# Reading a Nanobody Interface on a Tautomerase-Like Domain

Tryptophan is the rarest of the common amino acids, and its broad, flat ring gives a binder a large surface to lie against. One such residue marks the edge of the site studied here, on the tautomerase cis-CaaD-like domain-containing protein from Sordariomycetes. The binder is a nanobody, whose three loops (CDR1, CDR2 and CDR3) do most of the touching. All structures and outcomes below were computed by models, and none was measured in a laboratory.

Target: MPLWTFGHSAGAFTAEEKKDLAQAITKLYADSGLPAFYVNVQFVPLAEDDLWYGGHPHPKFTMINIYHVARNVGTFPEEQQQAFLEKVDNVLTPRMTKKGMGWEYFIIEGPRQLWKIDGLVPPPTGSEMEKLWFKHNKPVISPESKL

Starting nanobody: QVQLVESGGGPVEAGGSLRLSCAASGRTFSILFMAWFRQAPGKEREFLSVLRWGVGYASIADSVKGRFTMSRDPAKITVYLQMNGLKPEDTAVYYCAARTEYSYYPVDDPKAWGDWGQGTQVTVSS

In silico complex, binder last:
Amino acid sequence: MPLWTFGHSAGAFTAEEKKDLAQAITKLYADSGLPAFYVNVQFVPLAEDDLWYGGHPHPKFTMINIYHVARNVGTFPEEQQQAFLEKVDNVLTPRMTKKGMGWEYFIIEGPRQLWKIDGLVPPPTGSEMEKLWFKHNKPVISPESKL
Amino acid sequence: QVQLVESGGGPVEAGGSLRLSCAASGRTFSILFMAWFRQAPGKEREFLSVLRWGVGYASIADSVKGRFTMSRDPAKITVYLQMNGLKPEDTAVYYCAARTEYSYYPVDDPKAWGDWGQGTQVTVSS
């Protein structure tokens, strides 16, 4: 699943700005065929003495941890990796510039086989079952004959 | 400190266009953001746009979105305000500002900006 965690200065984002960011991030992945419900976005406010950079408090900053399991961009050709970073930048740069924020992100990718949703193993990438999960926006189990 | 010099103001007919320039000198390597503001007679300074210097991305205030754009030339250490479809209500002194530190003040608050130019007059006749 994509998980984006914003560790940010207290009061950096309004509720509406959080909604806008969460929806833009979800669209980024859903447009490439990932089920929307795979996408998780968290906002973690930090007090004035809990956020430091370069040994100093930062008045307006967010550190963004991006975790991937469903699609590992790091296995793609470099050009495709850079194209993905541009999509990330298109979400972040306008919003951070408008707010006068400092920001940093990096992407951590894990083995897909170490991933479950509601106790279920998510279907293989590009499979017909993944398309059903995309269409219904939730885990589904194919109808099967009764036992 | 950063020194800022605006230019390109002047009289213009309604519906016309102008491009303002703001050249920066001094401790320019410290610039994080640059902005355009304006001040009409008897009014407070109004935020128009902010640019993230490192990446060159600009955000434009809703009041002028679609008519004004902001850009930079990093080789000349200069920002521009392209103004199209000018109206008499755009008549003001236009100010360039620079910020070399992050601030709790929002970008549309003049207090967020430590360095200012002298301003350039734009006068739009009807």

Both chains are numbered sequentially, so the nanobody's numbers follow no antibody scheme. The tryptophan is the target's Trp103, on a strand beside Gly102. Nearby lie a helix carrying Thr93, Pro94, Thr97, Lys98 and Lys99, and loops holding His58, Pro59, Lys60, Gly100 and Met101. In the starting model, CDR2 lay along the helix, Phe33 of CDR1 met Gly100, and CDR3 reached the loops. Each round tried mutations on the incumbent, the best design so far.

## The helix face, from Thr93 to Lys98

Round 1 combined Val55Asn in CDR2 with Tyr105Phe in CDR3. Val55 only grazed the target's Thr93, and Tyr105 made equally light contact with Lys60. Predicted affinity fell, and the incumbent stayed. The model gave no dependable placement for either new side chain, and such slight original contacts do not explain the drop.

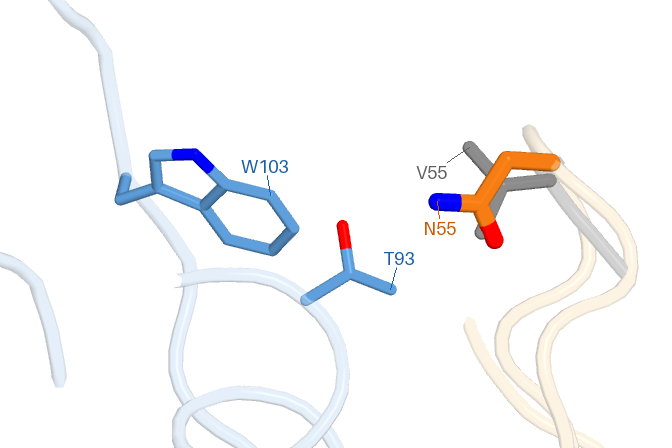
Val55Asn near the target's Thr93 and Trp103, with the old side chain gray, the new one orange and the target blue. Throughout, dashed lines are the polar contacts of just the one model drawn; the description keeps to bonds found in a majority of the models.

Round 2 paired Val50Ile with Ser59Tyr, both in CDR2. Val50 rested on the target's Thr97, and Ser59 on Lys98. Predicted affinity rose, and the double mutant became the incumbent. Both residues kept their partners, while CDR3 gained contacts, including a hydrogen bond from the backbone of Tyr105 to Lys60. Larger side chains probably covered more of the helix, though the two effects cannot be separated.

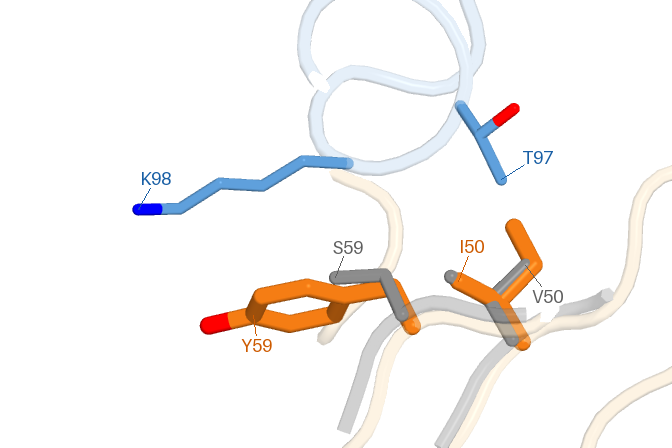
Ser59Tyr and Val50Ile beside the target's Thr97 and Lys98.

Round 3 joined Arg52Met and Tyr57Asp. Arg52's side chain hydrogen-bonded to the backbone of the target's Met101 and lay against Trp103; Tyr57 covered Thr93, Pro94 and Thr97. Predicted affinity fell sharply, leaving the incumbent in place. No reliable pose emerged. Aspartate is probably too small to cover the surface that Tyr57 had covered, but Arg52Met may share the blame.

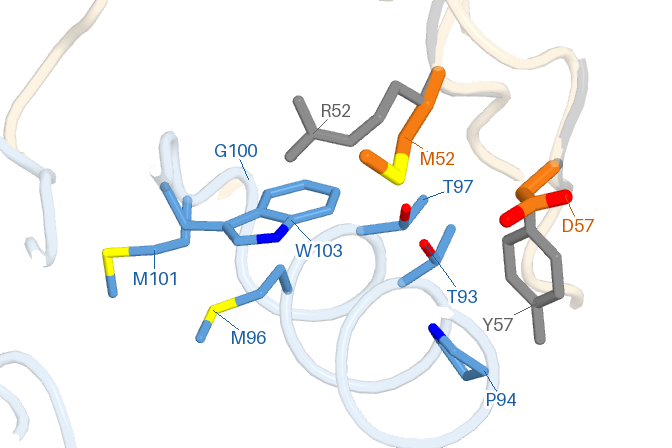
Arg52Met and Tyr57Asp, laid onto the earlier design's pose, near the target's Thr97, Met101 and Trp103.

## The loops around His58 and Gly100

Round 4 brought together Tyr59Phe and Tyr102Ile. Tyr59 sat against the target's Lys98, while Tyr102, in CDR3, touched His58, Pro59, Gly100, Met101 and Gly102. The result was a large fall in predicted affinity, so the incumbent held. Neither replacement could be placed with confidence. Isoleucine lacks the aromatic ring with which Tyr102 had spanned these residues, a likely handicap.

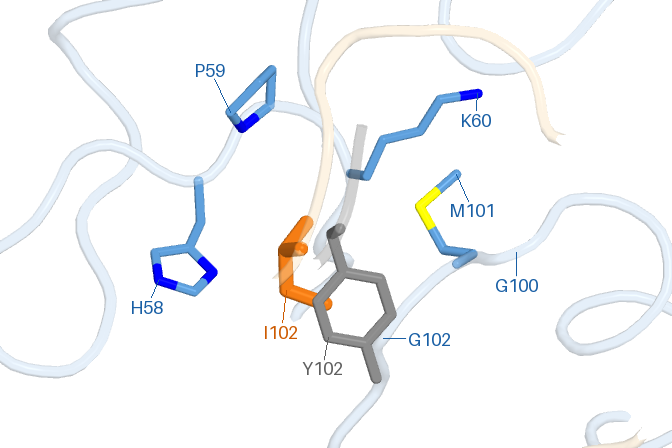
Tyr102Ile among the target's His58, Pro59, Gly100, Met101 and Gly102.

Round 5 tested Phe33Tyr with Ile50Leu. Phe33 lay on the target's Gly100, and Ile50 on Thr97. Predicted affinity fell, and neither mutation was kept. Tyr33 reached Thr97 as well as Gly100, and its side chain hydrogen-bonded to Met101's backbone, yet Leu50 hardly met Thr97 and several CDR3 contacts vanished. Leucine branches differently from isoleucine, which may have suited Thr97 less well.

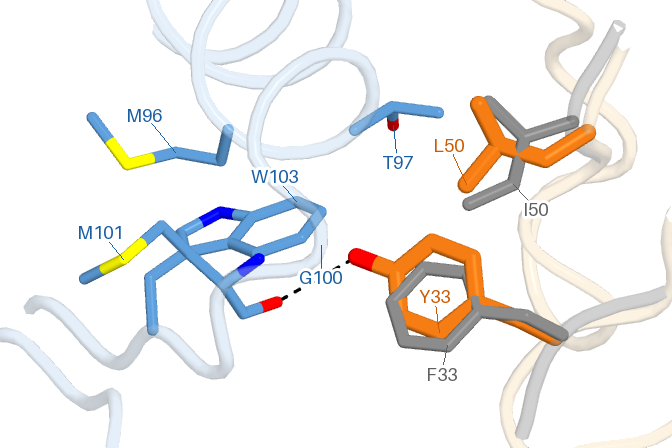
Phe33Tyr and Ile50Leu near the target's Thr97, Gly100 and Met101.

## The helix start and the Lys60 loop

Round 6 coupled Tyr57Leu with Arg99Tyr. Tyr57 covered the target's Thr93, Pro94 and Thr97; Arg99, in CDR3, skimmed Gly100. Predicted affinity fell, and the incumbent was retained. Leu57 still met Thr93 and Pro94 but lost Thr97, despite new contacts from other binder residues. Without an aromatic ring, leucine probably covered less of the helix.

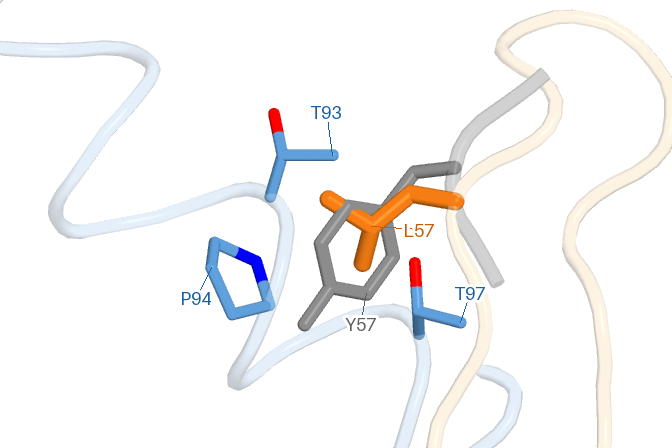
Tyr57Leu beside the target's Thr93, Pro94 and Thr97.

Round 7 made three mutations: Val55Ser, Tyr59Glu and Pro106Trp. Val55 brushed the target's Thr93, Tyr59 rested on Lys98, and Pro106 lightly touched Lys60. Predicted affinity dropped heavily, and all three were discarded. The model found no convincing pose for them. Glutamate's charge should suit Lys98, so the contacts do not explain the failure; tryptophan's bulk at position 106 is one possible cause.

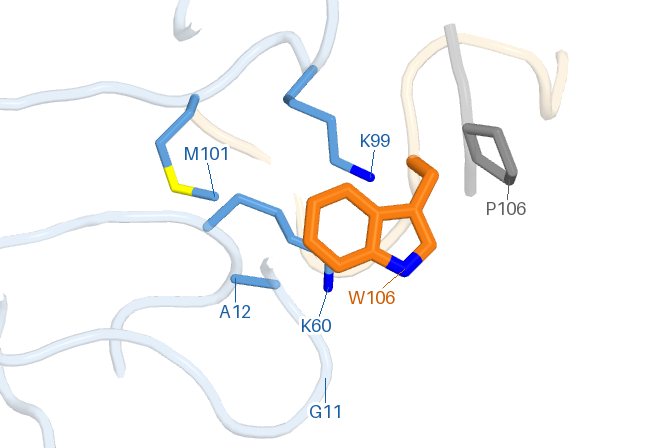
Pro106Trp near the target's Lys60, Lys99 and Met101.

## From Thr97 across to Glu48

Round 8 set Ile50Trp alongside Tyr104Phe. Ile50 lay on the target's Thr97; Tyr104, in CDR3, hydrogen-bonded to Glu48 and rested on Pro59. Predicted affinity fell steeply, and the incumbent survived. Both new residues lacked a trustworthy placement. Tryptophan may simply have been too large for the space beside Thr97.

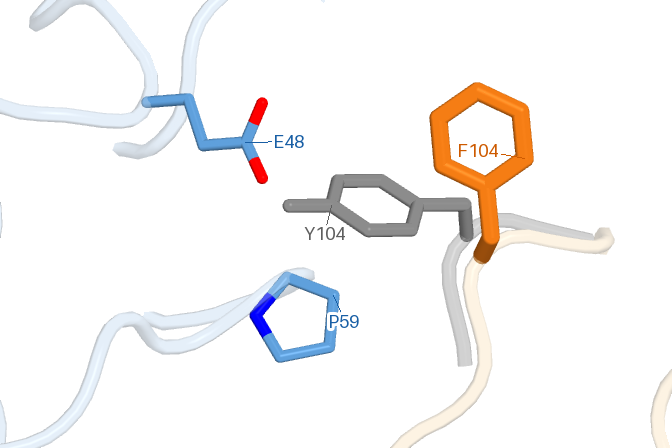
Tyr104Phe, laid onto the earlier design's pose, with the target's Glu48 and Pro59.

Round 9 returned to Phe33Tyr, now with Tyr104Pro. Phe33 touched the target's Gly100, while Tyr104 held its hydrogen bond to Glu48 and its contact with Pro59. Predicted affinity was essentially unchanged, so the incumbent was not replaced. Tyr33 again gained Thr97 and a hydrogen bond to Met101's backbone; Pro104 kept Pro59 but lost Glu48. The gains and losses may have cancelled.

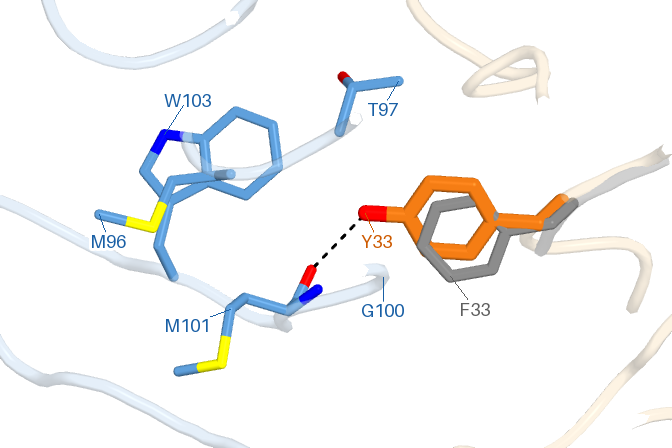
Phe33Tyr near the target's Thr97, Gly100 and Met101.

Round 10 put Phe33Tyr with Tyr102Gln. Phe33 met the target's Gly100, and Tyr102 still spanned His58, Pro59, Gly100, Met101 and Gly102. Predicted affinity fell by a wide margin, and the incumbent stood. Neither new side chain had a dependable pose. Glutamine is polar but has no ring, and so probably could not replace Tyr102's broad contact.

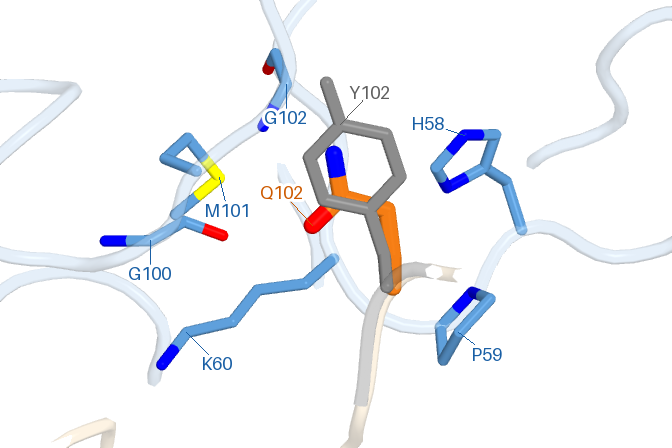
Tyr102Gln among the target's His58, Pro59, Gly100, Met101 and Gly102.

## Aromatic rings at the helix and loops

Round 11 combined Tyr57His and Tyr102Phe. Tyr57 covered the target's Thr93, Pro94 and Thr97, and Tyr102 its usual five loop and strand residues. Predicted affinity fell, and neither mutation was carried forward. His57 kept all three contacts, and Phe102 lost only Gly100, but Tyr105's backbone hydrogen bond to Lys60 disappeared. The missing tyrosine hydroxyls may have mattered, though the pair leaves open which one.

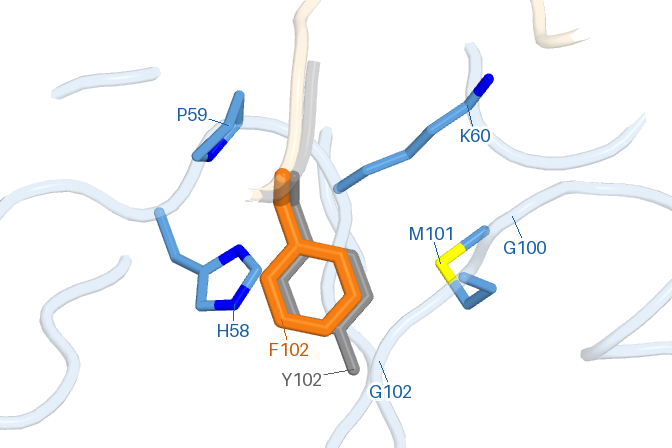
Tyr102Phe among the target's His58, Pro59, Gly100, Met101 and Gly102.

Round 12 matched Phe33Gln with Tyr59Phe. Phe33 lay against the target's Gly100 and Tyr59 against Lys98. Predicted affinity plunged, and the incumbent remained. The model could not place either residue securely. Glutamine gave up the aromatic surface at position 33, a plausible cost, but Tyr59Phe may have contributed.

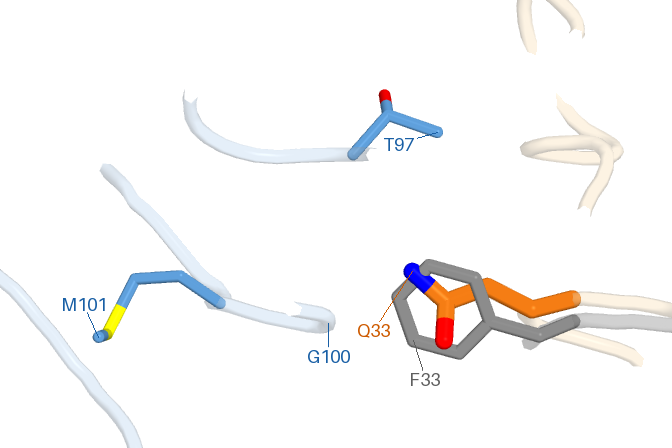
Phe33Gln near the target's Thr97, Gly100 and Met101.

## The Lys60 corner

Round 13 introduced Tyr104Lys, Pro106Asp and Gly114Ala, all in CDR3. Tyr104 hydrogen-bonded to the target's Glu48 and rested on Pro59; Pro106 grazed Lys60; Gly114 had no steady contact. Predicted affinity rose, and the triple mutant became the incumbent. Lys104 made only faint contact with Pro59 and Lys60, whereas Asp106 formed a salt bridge with Lys60. That pairing of opposite charges probably helped, but the three contributions were not separated.

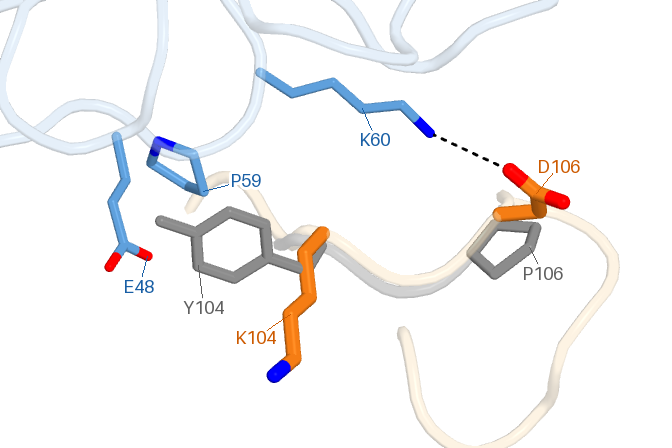
Tyr104Lys and Pro106Asp near the target's Glu48, Pro59 and Lys60.

Round 14 tried Tyr102Lys with Ser103Ala. In the new incumbent, Tyr102 touched the target's His58, Met101 and Gly102, and Ser103 skirted Pro59 and Lys60. Predicted affinity fell severely, so both were dropped. No firm pose was found. Lysine lacks tyrosine's ring and adds positive charge near Lys60, a probable disadvantage.

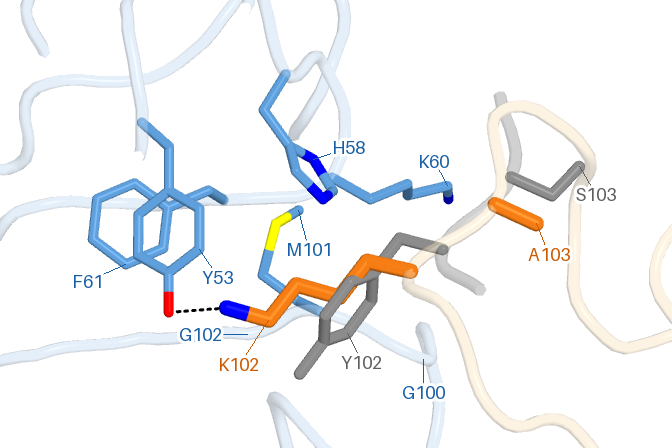
Tyr102Lys and Ser103Ala near the target's His58, Lys60, Met101 and Gly102.

## Between Thr97 and Trp103

Round 15 joined Arg52Asn and Arg99Gln. Arg52 lay on the target's Thr97 and Trp103, and Arg99 just reached Gly100. Predicted affinity rose, and this pair entered the incumbent. Asn52 gave up Trp103 but hydrogen-bonded to Thr97; Gln99 had no steady contact. Ser103's backbone gained a hydrogen bond to Lys60, while Asp106's salt bridge was lost. A short polar side chain probably suits Thr97, although Arg99Gln may also have helped.

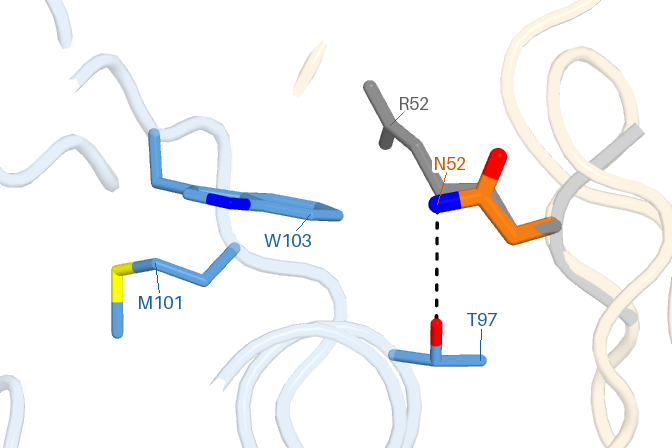
Arg52Asn near the target's Thr97, Met101 and Trp103.

Round 16 reversed two earlier changes, with Asn52Arg and Tyr59Ser. Asn52 hydrogen-bonded to the target's Thr97, and Tyr59 rested on Lys98. Predicted affinity fell, and the incumbent was kept. Arg52 regained Trp103 but lost the hydrogen bond, while Ser59 still touched Lys98. Serine's smaller surface may explain part of the loss.

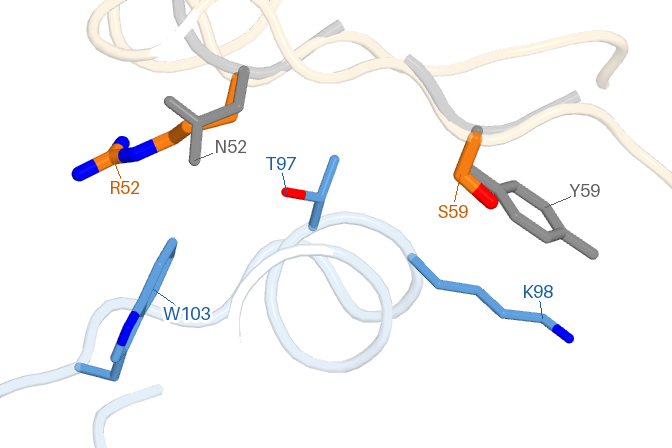
Asn52Arg and Tyr59Ser near the target's Thr97, Lys98 and Trp103.

The incumbent from round 15 was therefore the best design overall, with predicted affinity far above that of the start.

Final nanobody: QVQLVESGGGPVEAGGSLRLSCAASGRTFSILFMAWFRQAPGKEREFLSILNWGVGYAYIADSVKGRFTMSRDPAKITVYLQMNGLKPEDTAVYYCAAQTEYSKYDVDDPKAWADWGQGTQVTVSS

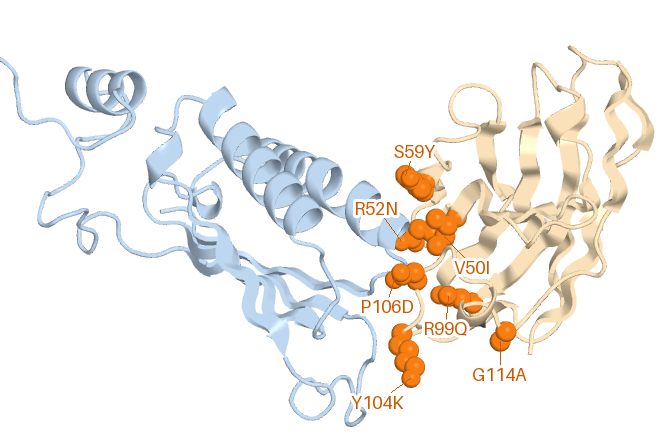
The whole final complex, with the target pale blue, the binder pale orange, and the side chains that differ from the start as orange spheres.

## What this target wants from a binder

The predictions favor a CDR2 that fits closely along the target's helix. At position 50, facing Thr97, they favor isoleucine; leucine and tryptophan fared worse, each alongside another mutation. At 52, asparagine's hydrogen bond to Thr97 looks preferable to arginine's reach toward Trp103, so touching the most conspicuous residue is not always worth most. Tyrosine is favored at 57, over Thr93, Pro94 and Thr97, and at 59, against Lys98. Phenylalanine at 59 appeared only in designs that did much worse, but never alone.

Around Gly100, position 33 calls for an aromatic side chain: phenylalanine was kept, tyrosine looked tolerable, and glutamine is best avoided. Position 102 is the anchor for His58, Met101 and Gly102. Every replacement there accompanied a fall, smaller with phenylalanine than with isoleucine, glutamine or lysine, so tyrosine is the safest choice.

Near Lys60, the predictions favor a CDR3 shape that lets the backbones of Ser103 and Tyr105 hydrogen-bond to it. Aspartate at 106 is a reasonable choice, though its salt bridge was absent from the final model, and bulky tryptophan there is a risk. Tyrosine at 104 appears replaceable, since lysine arrived with a gain. Because every round changed more than one residue, these preferences are best tested one mutation at a time.